An arginine projected from a helix of the target, a VapC toxin family PIN domain ribonuclease, into a cluster of aromatic side chains on the starting binder, a nanobody of 121 residues. Around it, the site offered a loop aspartate, a helical glutamate and several nonpolar side chains. All the structures described here, and every verdict on binding, came from computation and were not measured experimentally.

The target sequence was: MIVLDASALVEAITDLGDRGQQVREVMMGDGDWAMPAHGPTEVANALRGLRLARLTTDAEFHGQLALLQRMELVLFPVSPLLGRVADLAMNAAAYDAAYLALGEVLEARVLTIDRKLATVPGAHADVHVVPVG

The starting nanobody was: EVQLVESGGGLVQPGGSLRLSCAASGFTLLEDFMYWVRQAPGKGLEWVSYIQPFSDKTKYPDSVKGRFTISRDNAKNTLYLQMNSLRPEDTAVYYCAKFDLIKPRSSLDYRGQGTLVTVSS

The predicted pose of the binder on its target:
Amino acid sequence: MIVLDASALVEAITDLGDRGQQVREVMMGDGDWAMPAHGPTEVANALRGLRLARLTTDAEFHGQLALLQRMELVLFPVSPLLGRVADLAMNAAAYDAAYLALGEVLEARVLTIDRKLATVPGAHADVHVVPVG
Amino acid sequence: EVQLVESGGGLVQPGGSLRLSCAASGFTLLEDFMYWVRQAPGKGLEWVSYIQPFSDKTKYPDSVKGRFTISRDNAKNTLYLQMNSLRPEDTAVYYCAKFDLIKPRSSLDYRGQGTLVTVSS
Repeated sequence: MIVLDASALVEAITDLGDRGQQVREVMMGDGDWAMPAHGPTEVANALRGLRLARLTTDAEFHGQLALLQRMELVLFPVSPLLGRVADLAMNAAAYDAAYLALGEVLEARVLTIDRKLATVPGAHADVHVVPVG
Repeated sequence: EVQLVESGGGLVQPGGSLRLSCAASGFTLLEDFMYWVRQAPGKGLEWVSYIQPFSDKTKYPDSVKGRFTISRDNAKNTLYLQMNSLRPEDTAVYYCAKFDLIKPRSSLDYRGQGTLVTVSS
């Protein structure tokens, strides 16, 4: 089981950067894909932002949202994570802290393209940062 | 039932060209990441091109960039690989494959039986 940060999943779906294939390779090597329950909303908002910036077409945007809707993600309630989110509050935004907290609870690697998640003081999650390609 | 059938392989001299085809059935090519992958003798699988779902955007590793072109004909539900400036190191069995982002998998689960490309003088 791996925890997918929203940044990693956006790369895997859109392939707009050079890291999408590497993210998909890690996802292919694991049996289950987990996120905090807000994760799909974060991804949807990022897909919207890319469409508004004209980095994707209407067909790409709607296809990517349909793909996200069909994905068999294992979603976890955020409320049980808020204790750890609070512990990390001085060092990470709540959105990011929820992924780290979930990684700790599940004893699962957090897959991200955002290096800042790997450097959060007080976090115990195993963070796999996909490098810039 | 998902099926992928590769064709168009053969023997070609260095510098030559080939066009591979992959006829797909049981799913719509447009809706998946579609790949060409190859396996050289005694080597593992290596991706050589892919095309994005709902898009004409494509990617290539440096080893084939500028020589290989992936394309998709949605009306025929057929994937193509145009291979130009072929080299002896391109000798491999070539597979058409899809990556399923919907369900977690440990490998590329859907590929055909492959088509052999031999590049030698």

Residues were numbered sequentially along each chain, without an antibody numbering scheme. In the starting model, binder F33, Y35, Y50 and F99 surrounded that arginine, R24. The binder's CDR2 also met target D15 and E60, while CDR3 extended toward target M28, W33 and E72. Each round made one or two swaps in the best design so far, and swaps always refer to the binder.

Round 1 combined Y35R in CDR1 with S55Y in CDR2, and this variant, set against the starting design, was predicted to be a far weaker binder. Binder Y35 had hydrogen-bonded to target Q21 and R24, and binder S55 to target E60. The variant could not be placed reliably on the target. An arginine facing R24 may have been repelled, or a tyrosine may have crowded E60, but the two effects could not be separated.

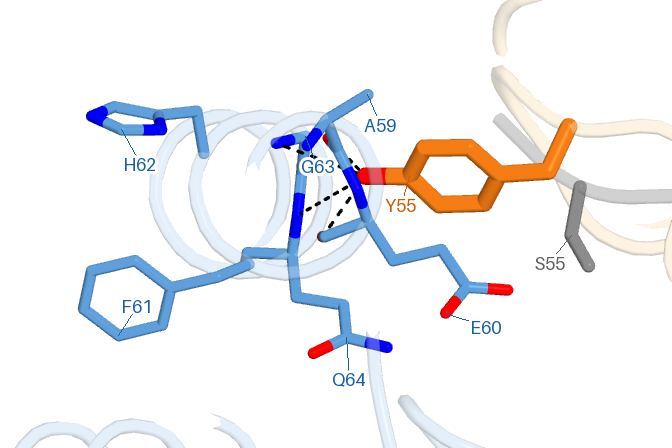
The S55Y swap is shown beside target A59 to Q64, with the old side chain in gray, the new one in orange and target residues in blue. Each close-up shows one of several predicted models, with close polar atoms joined by dashes; the text counts only contacts that most of the models share.

Round 2 made the CDR2 swap Y50E, and the modelled variant probably bound less strongly. The tyrosine had lain against target D15, Q21 and R24, forming hydrogen bonds with D15 and R24. No dependable structure emerged for the glutamate. Although it could in principle have paired with the arginine, it removed a broad ring and put negative charge near the aspartate, either of which could account for the loss.

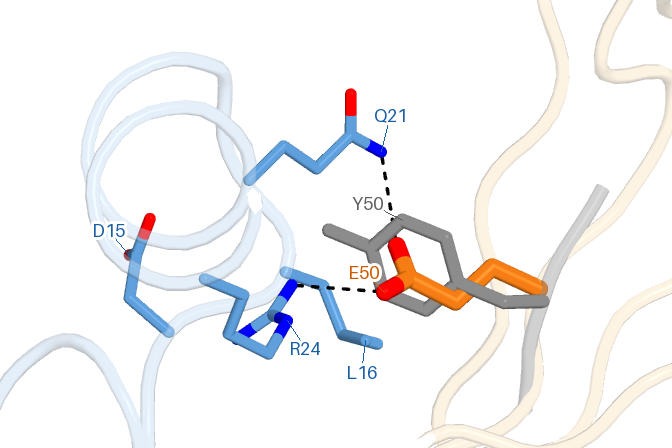
The Y50E swap is shown with target D15, L16, Q21 and R24.

Round 3 introduced P104M in CDR3, and the prediction was that, should it be adopted, the target would be held much more weakly. The proline had rested on target G31, D32 and W33, where a loop entered a strand. The variant's placement was uncertain. Because proline restricts its own backbone, a flexible methionine may have cost both a compact fit and the shape of CDR3.

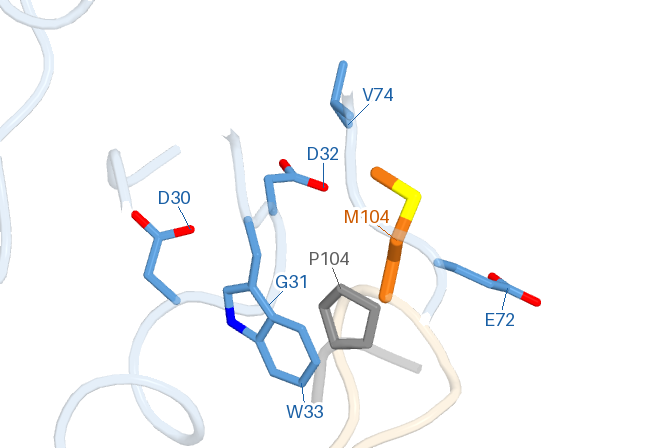
The P104M swap appears beside target D30, G31, D32, W33 and E72.

Round 4 paired Y50E with K103S in CDR3, and given both swaps, the variant was expected to fall far short of the best design so far in binding. Besides removing the tyrosine that bridged target D15 and R24, it shortened a lysine that had leaned on target E72. The drop exceeded that for Y50E alone, suggesting an added cost from K103S, although no trustworthy model showed how it arose.

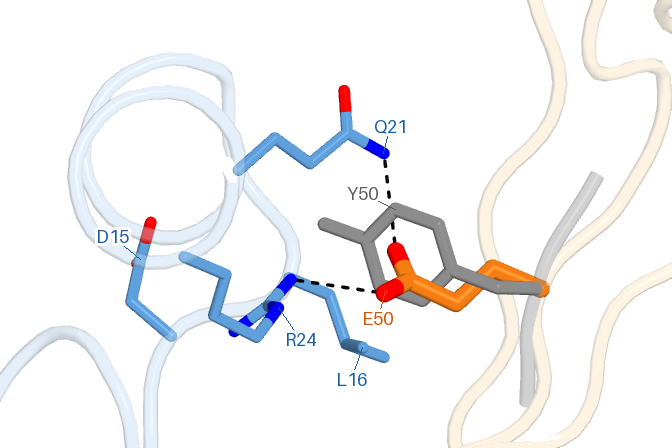
The Y50E swap of this pair is drawn among target D15, L16, Q21 and R24.

In round 5, the CDR1 variant F33K, compared with the best design so far, was computed to be a much weaker binder. The phenylalanine had packed against target D15 and R24, whereas the lysine variant found no convincing position. An aromatic face suits the flat end of an arginine, and replacing it with a like charge plausibly turned a favorable contact into a repulsive one.

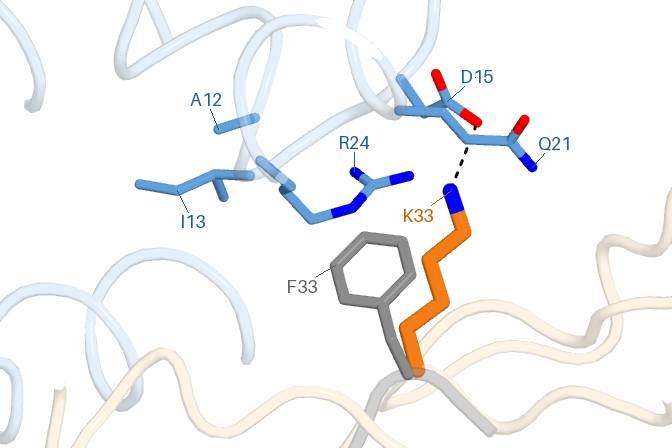
The F33K swap is shown near target A12, I13, D15, Q21 and R24.

Round 6 brought together F33M and K103R, and by prediction the variant probably bound far less strongly. Methionine kept binder position 33 nonpolar and arginine kept position 103 positive, yet the complex could not be modelled with confidence. The flat ring against target D15 and R24 may have mattered, as round 5 also suggested, but a disturbance beside target E72 could not be excluded.

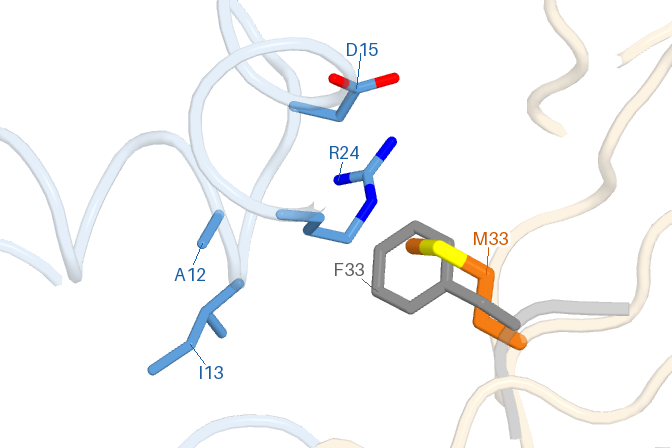
The F33M swap is shown with target A12, I13, D15 and R24.

Round 7 tested Q52T in CDR2, and were it adopted, the target was predicted to be held about equally tightly. Both glutamine and threonine touched target D15, so the shorter polar side chain apparently sufficed. With no advantage to carry forward, the binder kept Q52.

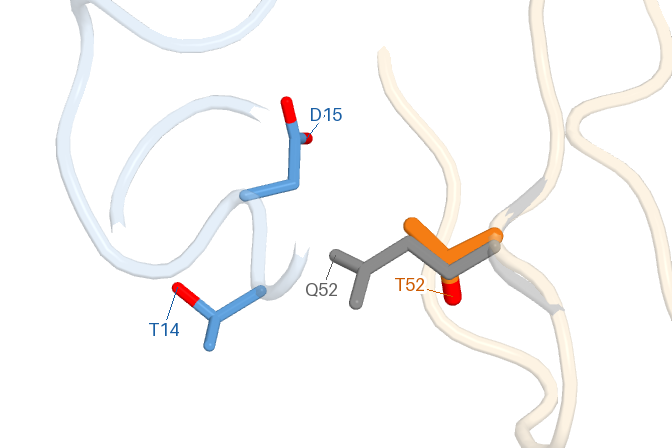
The Q52T swap appears next to target T14 and D15.

Given P104L in round 8, the variant was expected to lag far behind the best design so far in binding. No reliable arrangement replaced the proline's contacts with target G31, D32 and W33. Leucine fared as methionine had, implying that nonpolar character was not enough and that proline's ring or backbone geometry mattered. The starting design remained the best so far.

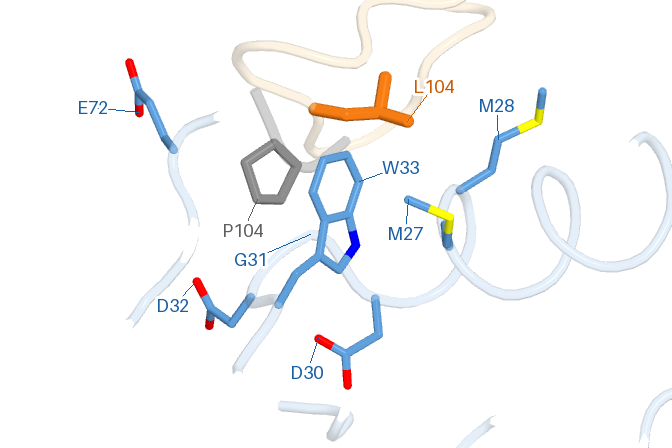
The P104L swap is drawn with target M27, M28, G31, D32 and W33.

In round 9, the CDR2 variant K57P was predicted to be a far weaker binder than the best design so far. The lysine had formed a salt bridge with target E60 and a hydrogen bond to the backbone of target L55. Proline could supply neither and might also have distorted the loop, though the variant's model was too uncertain to show this.

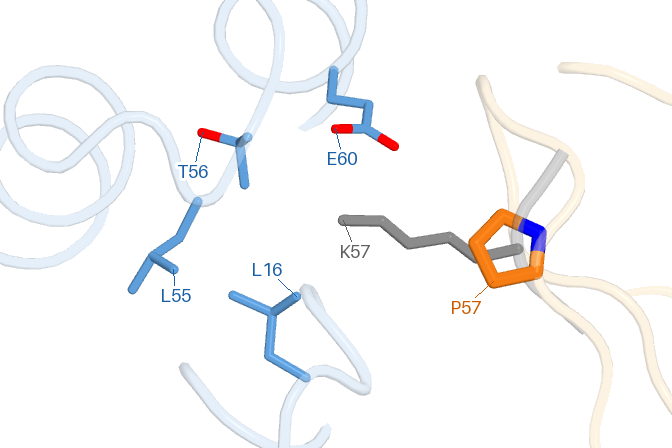
The K57P swap is shown beside target L16, L55, T56 and E60.

Round 10 made the CDR3 swap R105G, and the modelled variant probably bound more strongly. The arginine had made no consistent contact, and the glycine only grazed target D30 and G31, while binder L101 gained a contact with target A12. These small changes did not clearly explain the gain; glycine may have let the loop settle more easily beside binder P104. The variant became the best design so far.

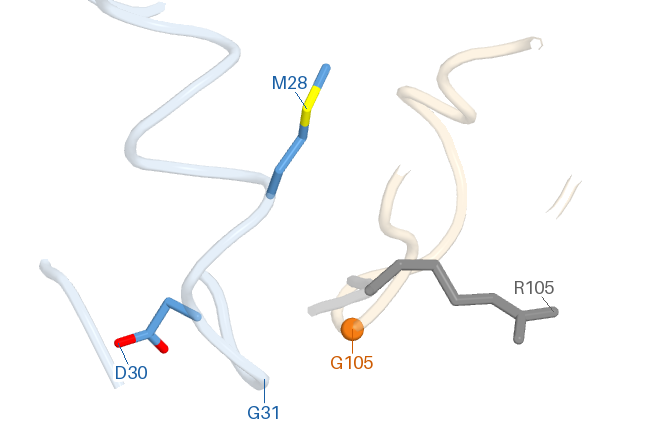
The R105G swap appears with target M28, D30 and G31.

Round 11 added F99E in CDR3, and with this swap adopted, the target was predicted to be held more tightly. The phenylalanine had touched target R24, M28 and W33. Glutamate kept only the R24 contact but added a salt bridge to it, and binder L101 exchanged its contact with target A12 for ones with R24 and M28. The charge pair and this repacking apparently outweighed the losses, which included hydrogen bonds from binder Y35 to target Q21 and from binder Y50 to target R24. F99E was carried forward with R105G.

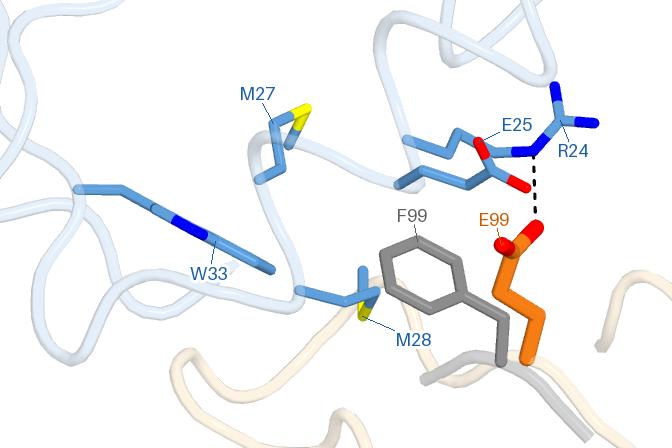
The F99E swap is shown among target R24, E25, M27, M28 and W33.

Given the CDR3 swap L101F in round 12, the variant was expected to fall short of the best design so far in binding. The leucine had occupied a largely nonpolar patch formed by target I13, R24, M27, M28 and L67. Phenylalanine left M28 and reached target A12 and M71, while binder G105 and S106 gained backbone hydrogen bonds with target M28. Farther away, binder K57 lost its bond to target L55. The ring may have shifted the binder's seating, but the contacts did not settle the cause.

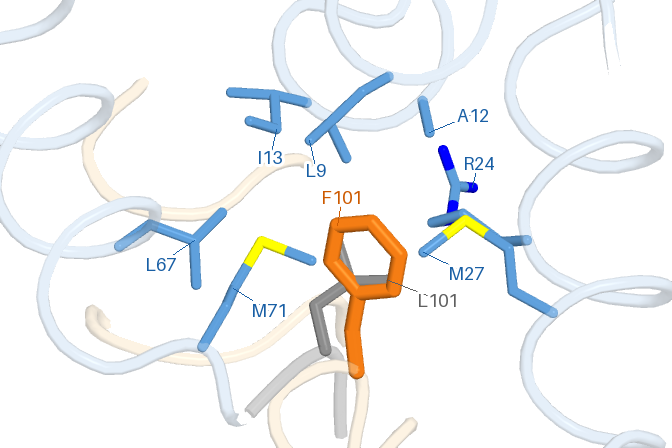
The L101F swap is drawn with target A12, I13, R24, M27, L67 and M71.

In round 13, the Q52Y variant, set against the best design so far, was computed to be a much weaker binder. In that design, binder Q52 both touched and hydrogen-bonded to target D15. Tyrosine preserved these contacts and reached target T14, but binder F33 and Y50 no longer packed against D15, and binder K59 lost its bond to the D15 backbone while gaining a salt bridge with target D18. Since threonine had been tolerated earlier, the bulky ring seemed to have displaced its neighbors from the aspartate.

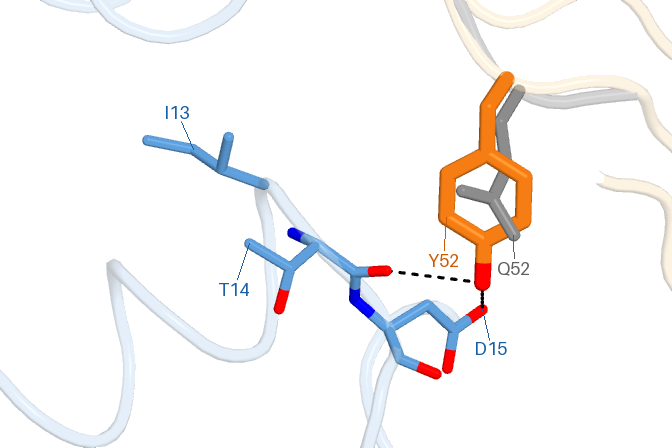
The Q52Y swap appears beside target I13, T14 and D15.

Round 14 tried S55R, and according to the prediction the variant probably bound far less strongly. The serine's hydrogen bond with target E60 gave way to a salt bridge, but binder K57 lost both its own bridge to E60 and its bond to target L55. Binder K59 also lost its bond to the backbone of target D15. The long arginine appeared to compete for an acid that already had a partner, at the expense of the surrounding network.

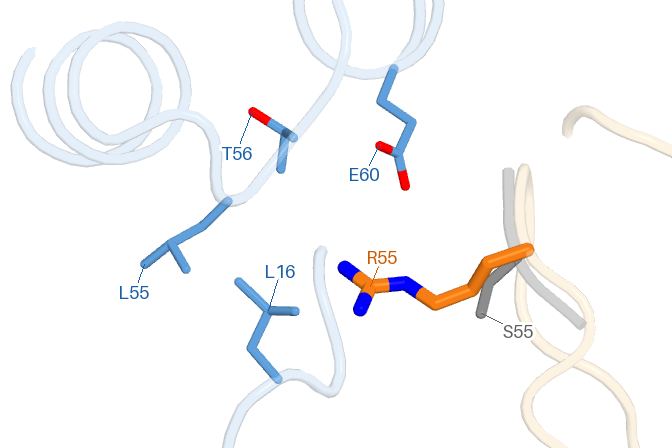
The S55R swap is shown with target L16, L55, T56 and E60, the old binder being laid onto the new pose.

Round 15 introduced L101W, and had it been adopted, the target was expected to be held about as tightly as before. Tryptophan gave up target L67 but reached target L9, A12 and M71, and binder Y35 regained its hydrogen bond to target Q21. Among the losses were the bond from binder K57 to target L55 and the backbone pairing of binder I102 with target E72. Gains and losses seemingly cancelled, and leucine was retained. Tolerance of this larger ring also argued against size alone as the trouble with phenylalanine.

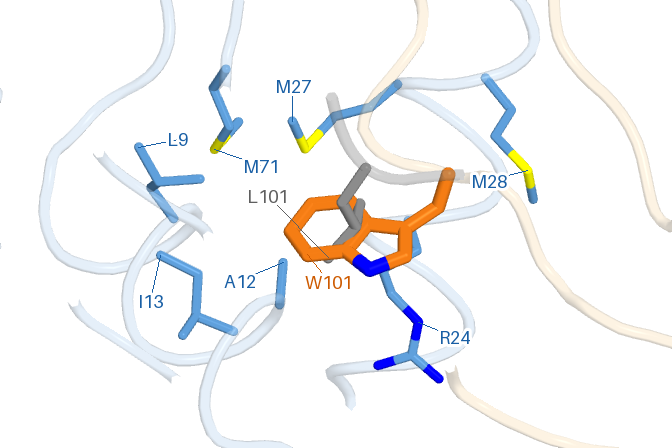
The L101W swap is drawn among target L9, A12, I13, R24, M27, M28 and M71.

Round 16 combined D32Y in CDR1 with S107G in CDR3, and given the pair, the variant was expected to surpass the best design so far in binding. Binder D32 had lacked a stable contact, and the tyrosine only brushed target R70. Binder S107 had rested on target M28, which the glycine scarcely reached. The contacts did not explain the improvement, and neither swap could be credited alone. Both were kept.

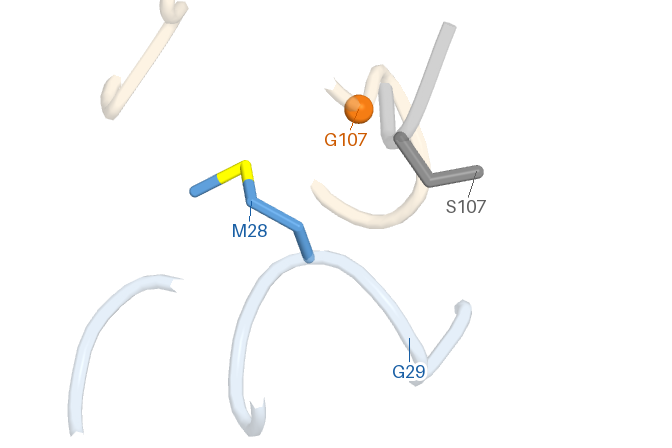
The S107G swap is shown next to target M28 and G29.

The best design overall carried D32Y, F99E, R105G and S107G. It was predicted to bind far more strongly than the starting nanobody, and its interface was modelled with moderate confidence.

Its sequence was: EVQLVESGGGLVQPGGSLRLSCAASGFTLLEYFMYWVRQAPGKGLEWVSYIQPFSDKTKYPDSVKGRFTISRDNAKNTLYLQMNSLRPEDTAVYYCAKEDLIKPGSGLDYRGQGTLVTVSS

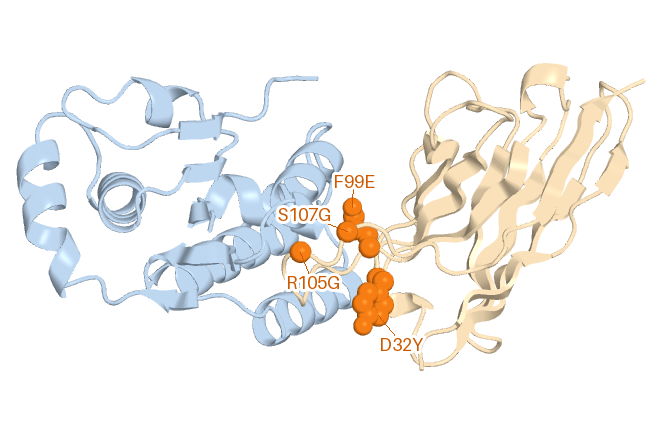
The whole final complex is shown with the target in pale blue, the binder in pale orange and the side chains that differ from the start as orange spheres.

Taken together, the predictions favored a binder that met target R24 with an acid at position 99, supported by F33 and Y35. The placement of that charge mattered, since an acid at binder position 50, beside target D15, was unfavorable, as was a lysine at 33. Target D15 was best served by the rings of binder F33 and Y50, the charge of K59 and a modest polar side chain at 52. Target E60 was suited by a small hydrogen-bonding residue at binder position 55 with a lysine at 57.

In CDR3, the predictions favored leucine at 101 on the nonpolar patch, with tryptophan comparable and phenylalanine poorer, followed by proline at 104 and glycine at 105. In the final model, the backbones of binder I102 and G105 paired with those of target E72 and D30, respectively, and binder E31 formed a salt bridge with target R70. Binder Y32 and G107 were supported only as a pair. The changes to avoid were replacing binder P104, putting proline at 57, and adding bulk at 52 or 55, where a new contact came at the cost of several made by neighboring residues.